Student: Which surface of the target does this antibody Fv cover?

Tutor: A helical patch on a bacterial NIPSNAP domain-containing protein, where aromatic and aliphatic side chains lie among lysines and glutamates.

Student: Here is the target sequence: MSIARVTMVEYKEEGTMEILEKVYGEYRDEWFPNLEQVINIKTGPTTAISIALYPSFEEAEKNLAGRDKMVKVLEPHIKEQFYYEG

And the starting Fv, numbered sequentially along each chain: VH: EVQLVQSGAEVKKPGESLKISCKGSGYSDSIVTVGWVRQMPGKGLEWMGMILPDVSDTRYSPSFQGQVTISADKSITTAYLQWSSLKASDTAMYYCARKDYAYADPVISPWGQGTLVTVSS VL: DIVMTQTPLSSPVTLGQPASISCRSSQSLLKGDGNTYLSWLQQRPGQPPRLLIYKASNRFSGVPDRFSGSGAGTDFTLKISRVEAEDVGVYYCMQDRTLRLTFGGGTKVEIK

The two are predicted to dock like this:
């Protein structure tokens, strides 16, 4: 049974999501080896929803180091962020 | 126009340390990676490794893991390549190259002018 | 690591004649985004490398249209339709499909 991690984010500037998606595309396999799927939905000029699927909570926990690196790249560009899990 | 300017040529003896630099004439807010390439005299190009300065994430090719240190100072848009103890076999031209994720097609361009390192007794 | 194999090692050509350089990768350079991560570099004598072609077939800014790239999967070709004196140098293919970039061995283009 897969679990989902949902991030709702507002970026400071338009266009930032596209830049960060290119970075993620190159680092995704290394930073998130247990990721089954990610769905990114642009909900506005500066807003997006990201849905990441993992096989279990245990597999998702293995990616905390990669997530920490991702957060550091994102942090200067985010106005607001909400994070949900289930 | 973005340019990469590398530090000047070095003449060293075996066992000495060395740190060479690669400074971008760009804006520190760009998300970039900087890579280092070795070209031994008369030989081809060898990828040494790279850094994503925003998170200090370094990657090394296996031949260079443990042999050099790649680092960066994002505040001055500069990447570094460092040896703690040079060997004669480190004699080579060293290039840096940049990938900028702000562009629609992030490509490995530009390249620095090169830094010649000569290590001899 | 992805091994990149170039042929020929040396390509002497007559001015104004075409040149063709081959590159083969040990695995596909296609990524899930539909792009093929193969680049061609030119290194003129005494100069740093410069980017000519990216994503197999796109000319980089400022590169003359006599340079063209083609290929898919694991087999790629760089063509120079009419070699000029300034085209003398060593040409490298390079993959950036992975974070551990690799180069071909190089092909020297020279005027005979």
């Amino acid at each position: 049974m897969s679990i989902a991690r949902v991030t709702m984010v507002e970026y400071k500037e338009e266009g930032t999501m596209e830049i960060l998606e290119k970075v993620y595309g190159e680092y995704r396999d290394e930073w998130f080896p247990n990721l089954e799927q990610v769905i990114n939905i642009k909900t506005g000029p500066t807003t997006a929803i990201s849905i990441a699927l993992y096989p279990s909570f245990e597999e998702a926990e293995k990616n905390l180091a990669g997530r920490d690196k991702m957060v550091k790249v994102l942090e200067p560009h985010i106005k607001e962020q909400f994070y949900y899990e289930g | 126009e973005v340019q990469l300017v590398q530090s000047g040529a070095e003449v060293k003896k075996p066992g000495e340390s060395l740190k060479i630099s690669c400074k971008g004439s760009g804006y520190s807010d760009s998300i970039v990676t900087v890579g280092w390439v070795r070209q031994m005299p008369g030989k081809g190009l060898e990828w040494m490794g790279m850094i994503l300065p925003d998170v200090s994430d370094t990657r090394y090719s296996p031949s260079f893991q443990g042999q050099v240190t790649i680092s960066a100072d994002k505040s001055i848009t500069t990447a570094y390549l460092q040896w703690s103890s040079l060997k004669a076999s480190d004699t080579a031209m060293y290039y840096c190259a940049r990938k900028d994720y702000a562009y629609a097609d992030p490509v490995i361009s530009p390249w620095g002018q090169g830094t010649l390192v000569t290590v001899s007794s | 690591d992805i091994v990149m194999t170039q042929t020929p090692l040396s390509s002497p050509v007559t001015l104004g004649q075409p040149a063709s350089i081959s590159c083969r990768s040990s695995q596909s350079l296609l990524k899930g985004d539909g792009n093929t991560y193969l680049s061609w570099l030119q290194q003129r004598p005494g100069q740093p490398p410069r980017l000519l072609i990216y994503k197999a077939s796109n000319r980089f800014s400022g590169v003359p249209d006599r340079f063209s790239g083609s290929g898919a999967g694991t087999d790629f070709t760089l063509k120079i339709s009419r070699v000029e004196a300034e085209d003398v140098g060593v040409y490298y293919c390079m993959q950036d499909r992975t974070l551990r970039l690799t180069f071909g061995g190089g092909t020297k283009v020279e005027i005979k």

Tutor: All the structures and outcomes we discuss come from computer predictions, with no laboratory measurement behind them.

Student: How does heavy Tyr101Phe/Ile108Phe fare?

Tutor: The pair is predicted to be helpful, and this design becomes the incumbent, the base for further changes. In CDR-H3, heavy Phe101 still rests against target Lys22, Val23 and Glu26 and keeps a backbone hydrogen bond to Lys22, but lacks the hydroxyl that bonded to Glu26. Light Leu99 also loses touch with that glutamate. Heavy position 108 has no stable target contact either way, so the contacts don't explain the gain, and neither change can claim it alone.

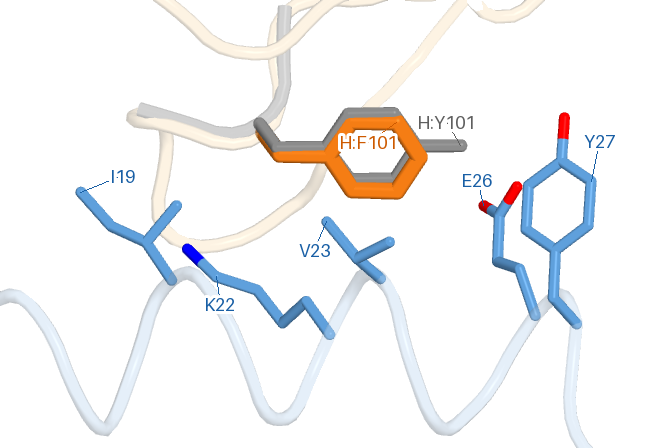
Heavy Tyr101Phe, with the old side chain gray, the new one orange, and target residues including Lys22, Val23 and Glu26 blue. Throughout, dashed lines are the polar contacts of just the one model drawn; the text follows the consensus of the predictions, so the two can differ.

Student: What about heavy Phe101Leu with light Lys31Asp?

Tutor: That is predicted to be harmful, so the incumbent stays. Heavy Leu101 reaches target Val23 and Glu26 but lets go of Lys22. In CDR-L1, light Asp31 loses the lysine's hydrogen bond to the backbone of target Gly25. The salt bridge from heavy Arg59 to target Glu30 also goes, and new CDR-H3 contacts with target Ile19 and Lys22 apparently don't compensate.

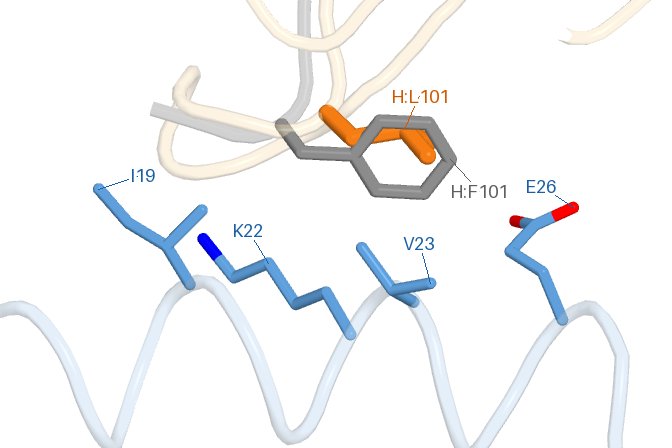
Heavy Phe101Leu beside target Ile19, Lys22, Val23 and Glu26.

Student: And heavy Phe101Tyr with light Lys31Glu?

Tutor: Also predicted to be harmful, and not kept. Heavy Tyr101 regains its hydrogen bond to target Glu26 but loses the backbone bond to Lys22, while light Glu31 gives up target Gly25. An acidic side chain cannot donate to a backbone carbonyl as lysine does, which may hurt both this design and the previous one, though neither isolates that change.

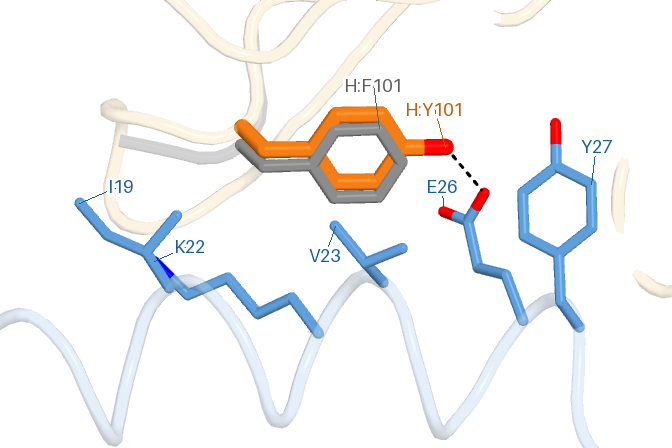
Heavy Phe101Tyr with target Lys22, Val23, Glu26 and Tyr27.

Student: What happens with heavy Ile31Leu/Phe101Pro?

Tutor: Together they are predicted to be very harmful, and both are dropped. In the incumbent, heavy Ile31 in CDR-H1 touches target Val73 and His77, while heavy Phe101 covers target Lys22, Val23 and Glu26. The new design cannot be placed reliably on the target. Proline removes the ring and constrains the backbone, a plausible cause, but the leucine may contribute.

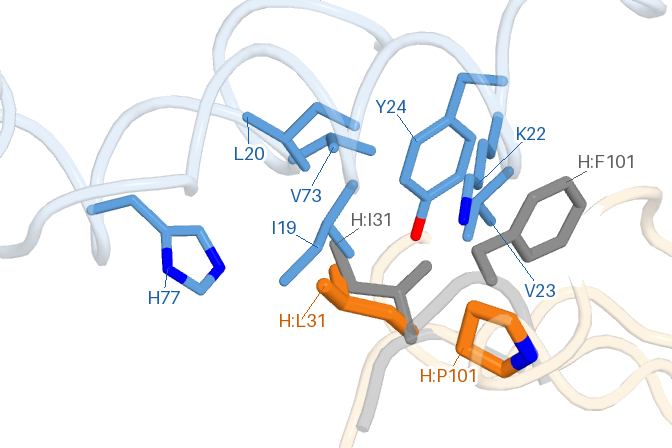
Heavy Ile31Leu/Phe101Pro with target residues including Lys22, Val23, Val73 and His77.

Student: What does heavy Val32Tyr do?

Tutor: It is predicted to be helpful and joins the incumbent. Neither side chain at this CDR-H1 position makes lasting contact with the target. The larger ring might support the loop's shape, but that is conjecture.

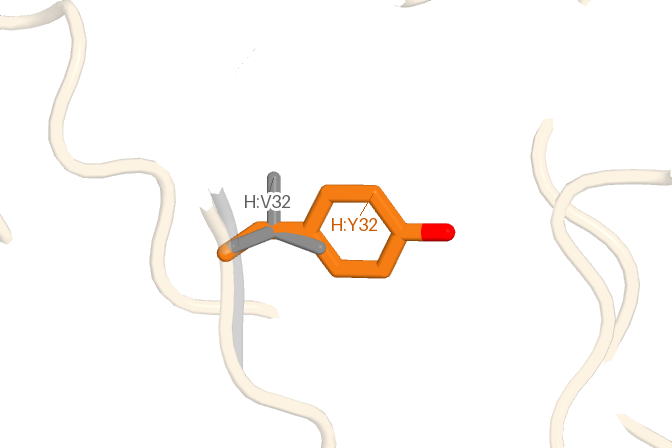
Heavy Val32Tyr, with no target residue near enough to draw.

Student: How about heavy Phe101Glu?

Tutor: This change is predicted to be very harmful, so phenylalanine stays. Its contacts with target Lys22, Val23 and Glu26 give way to a complex too uncertain to interpret. A carboxylate probably suits neither the nonpolar Val23 nor the negative Glu26, even with a lysine nearby.

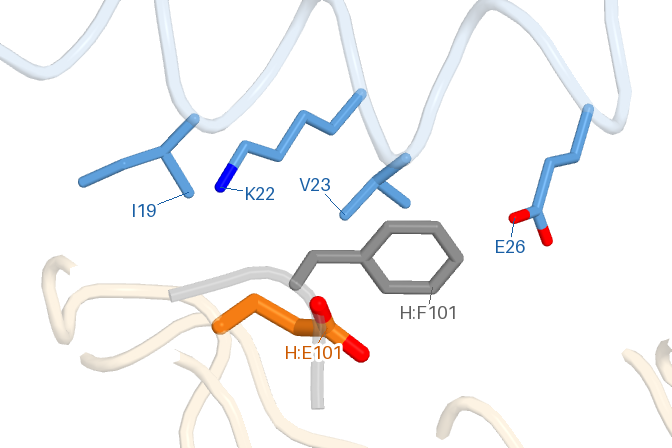
Heavy Phe101Glu with target Ile19, Lys22, Val23 and Glu26.

Student: And heavy Tyr103Gln?

Tutor: Predicted to be harmless, with no real gain, so the incumbent stands. Both residues form a backbone hydrogen bond with target Lys22, an interaction that seems not to need the ring.

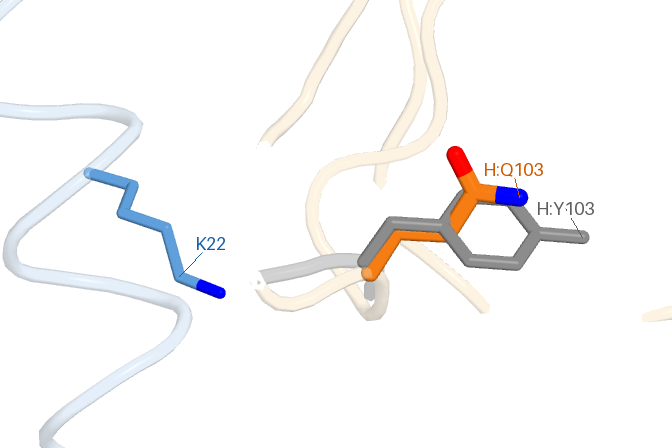
Heavy Tyr103Gln beside target Lys22.

Student: What comes of heavy Val55Ala?

Tutor: Alanine is predicted to be helpful and is carried forward. In CDR-H2, the valine lies against target Trp31, Lys69, Lys72 and Val73, whereas alanine keeps only Trp31 and Lys69. The smaller side chain may let the loop settle more comfortably; touching more residues need not mean fitting better.

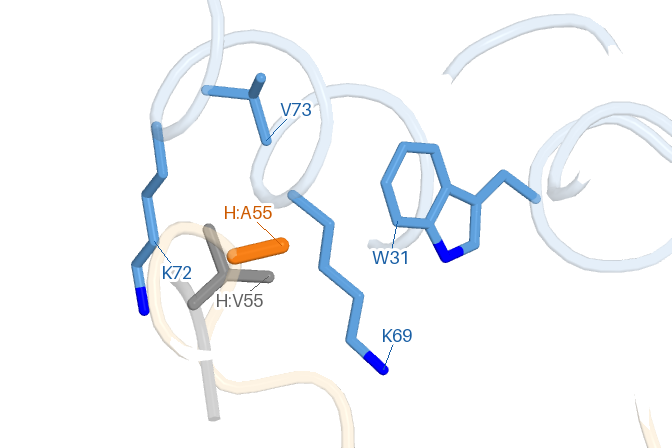
Heavy Val55Ala among target Trp31, Lys69, Lys72 and Val73.

Student: What about heavy Leu52Val/Ala104Leu?

Tutor: That combination is predicted to be very harmful and is set aside. Heavy Leu52 spans target Tyr27 and Trp31, but the shorter valine reaches only Tyr27. That tyrosine gains a hydrogen bond from heavy Thr33 and loses contact with heavy Asp57. Heavy position 104 merely grazes target Lys22 before and after. Losing the tryptophan contact is the likelier cause, although the two changes aren't separated.

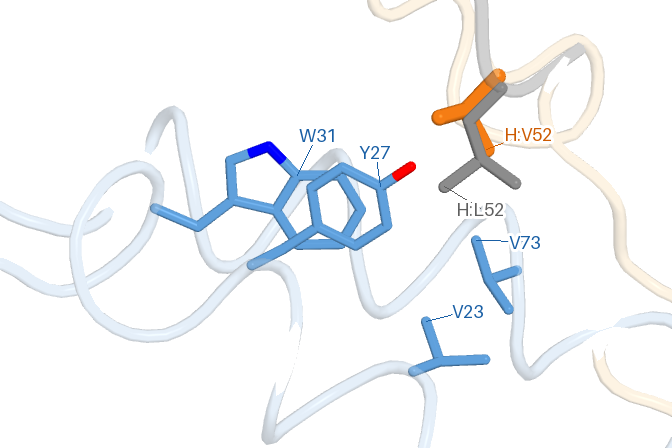
Heavy Leu52Val with target Val23, Tyr27, Trp31 and Val73.

Student: How does heavy Lys99Glu turn out?

Tutor: It is predicted to be very harmful, and the incumbent keeps its lysine. That CDR-H3 residue lies along target Glu26 and forms a salt bridge with it. Glutamate puts two negative charges close together, presumably turning attraction into repulsion. Heavy Asp57 also slips off target Tyr27.

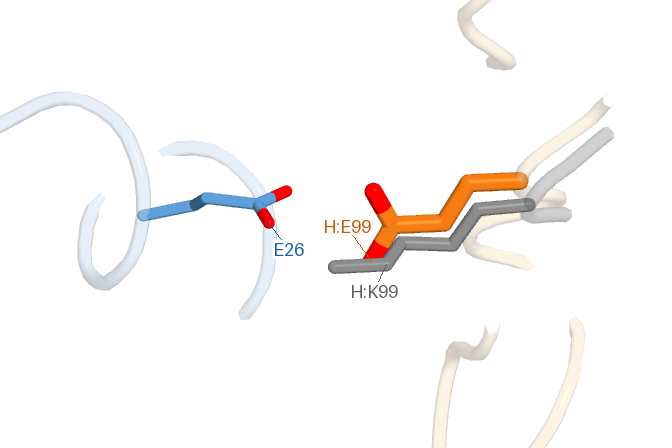
Heavy Lys99Glu beside target Glu26.

Student: And heavy Asp57Ser?

Tutor: Serine is predicted to be very harmful there and is not adopted. The aspartate in CDR-H2 nestles against target Tyr27, Trp31 and Lys69, with a hydrogen bond to Trp31 and a salt bridge to Lys69. Short, uncharged serine only brushes those last two, and heavy Ala55 loses them too. Heavy Asp29 picks up target Pro76 and His77, but that apparently cannot replace the aspartate's network.

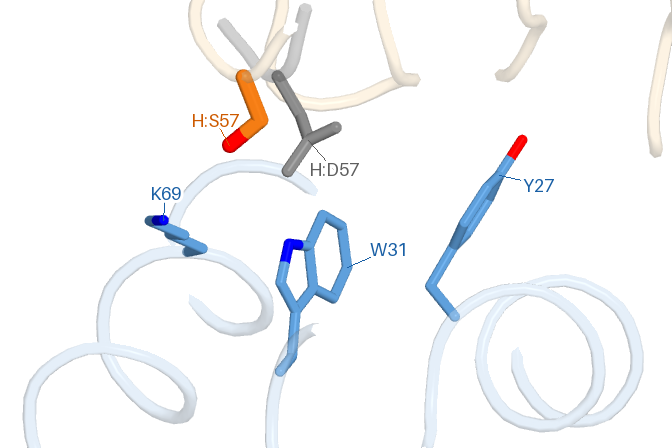
Heavy Asp57Ser with target Tyr27, Trp31 and Lys69.

Student: What does heavy Phe101Tyr/Phe108Trp give?

Tutor: A pair predicted to be harmless, about level with the incumbent, which stays. Heavy Tyr101 keeps the phenylalanine's contacts and adds a hydrogen bond to target Glu26, while heavy position 108 still has no persistent target contact. Either ring seems acceptable at 101, which casts more suspicion on light Lys31Glu in the earlier pairing.

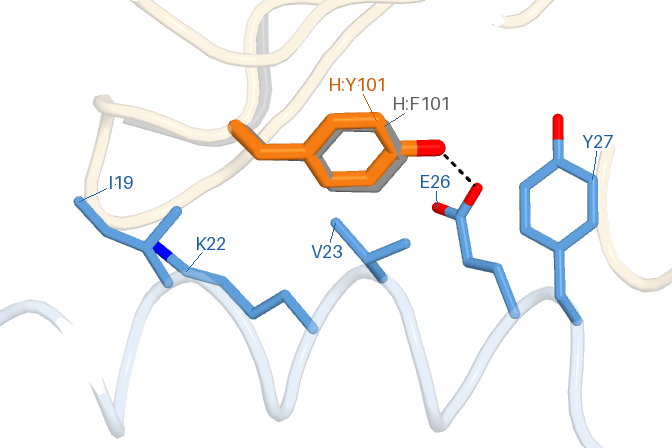
Heavy Phe101Tyr near target Lys22, Val23, Glu26 and Tyr27.

Student: How about heavy Pro106Trp?

Tutor: It is predicted to be harmless but no improvement, so proline remains. Tryptophan preserves the contact with target Lys22 and donates a hydrogen bond to Glu26. Light Asp96 now sits near that same glutamate, and the like charges may offset any benefit.

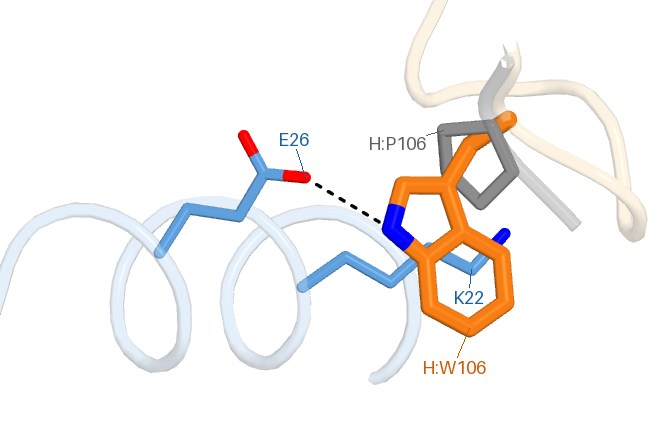
Heavy Pro106Trp beside target Lys22 and Glu26.

Student: And light Leu99Met?

Tutor: Predicted to be harmless, leaving the incumbent in place. In CDR-L3, methionine leans on target Tyr27 and Glu30 just as leucine does, consistent with their similar size and nonpolar character. Heavy Ile31 gains contact with target His77, to no evident advantage.

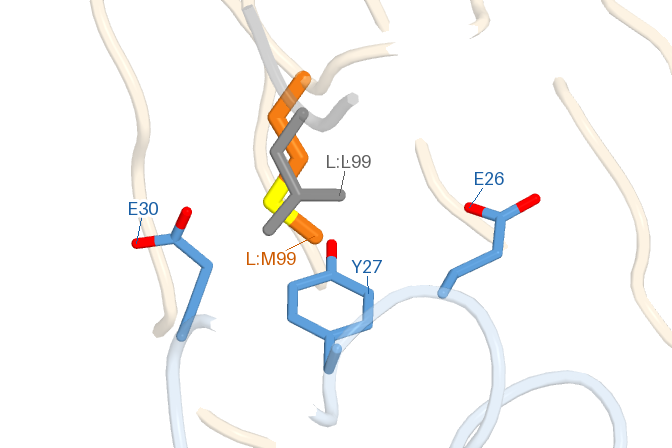
Light Leu99Met with target Glu26, Tyr27 and Glu30.

Student: What happens with heavy Ala104Ser?

Tutor: The change is predicted to be harmless, makes little difference and is not kept. Both small residues only skim target Lys22, so the hydroxyl probably has little to engage. Heavy Ile31 again picks up target His77.

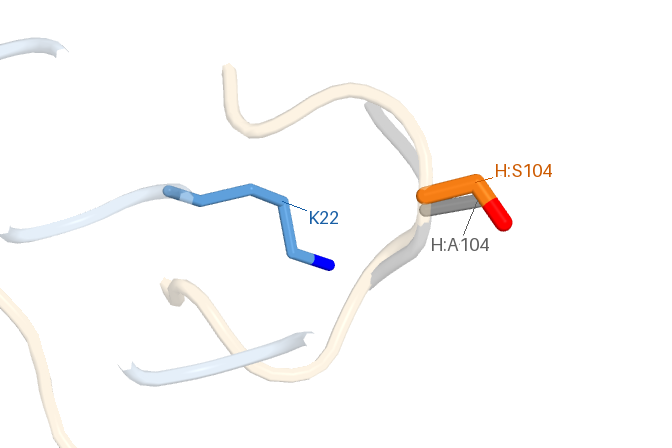
Heavy Ala104Ser beside target Lys22.

Student: Which design comes out best overall?

Tutor: The one carrying heavy Val32Tyr/Val55Ala/Tyr101Phe/Ile108Phe, with the light chain unchanged. It is predicted to be far better than the start, with moderate confidence in its modelled interface.

Its sequence is: VH: EVQLVQSGAEVKKPGESLKISCKGSGYSDSIYTVGWVRQMPGKGLEWMGMILPDASDTRYSPSFQGQVTISADKSITTAYLQWSSLKASDTAMYYCARKDFAYADPVFSPWGQGTLVTVSS VL: DIVMTQTPLSSPVTLGQPASISCRSSQSLLKGDGNTYLSWLQQRPGQPPRLLIYKASNRFSGVPDRFSGSGAGTDFTLKISRVEAEDVGVYYCMQDRTLRLTFGGGTKVEIK

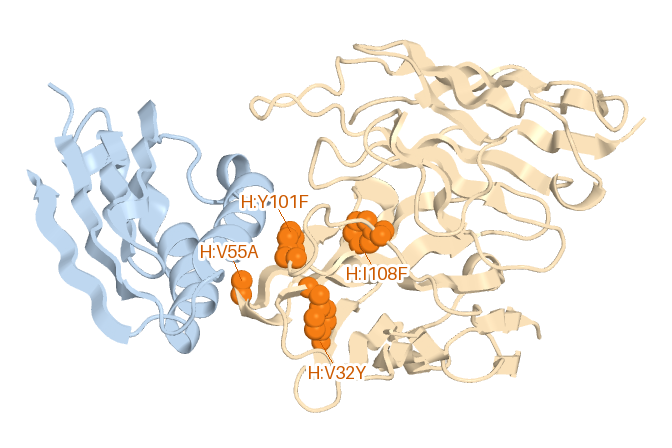
The whole final complex, with the target pale blue, the binder pale orange and side chains that differ from the start as orange spheres.

Student: So what does this target want from a binder?

Tutor: The predictions favor matched charges around a nonpolar core. The clearest cases are heavy Lys99 facing target Glu26, and heavy Asp57 engaging target Lys69 and Trp31. They also favor an aromatic ring at heavy 101, over target Lys22 and Val23, and a small alanine at heavy 55. Heavy Tyr32 is favored without steady target contact. Support for heavy Leu52 against the target's aromatic pair, light Lys31 at its backbone, and heavy Phe108 is less certain, since it comes from paired changes.

Heavy 103, 104 and 106 and light 99 tolerate the single changes tried. The predictions argue against glutamate at heavy 99 or 101 and serine at heavy 57, and more tentatively against proline or leucine at heavy 101, a shorter side chain at heavy 52, and an acidic residue at light 31.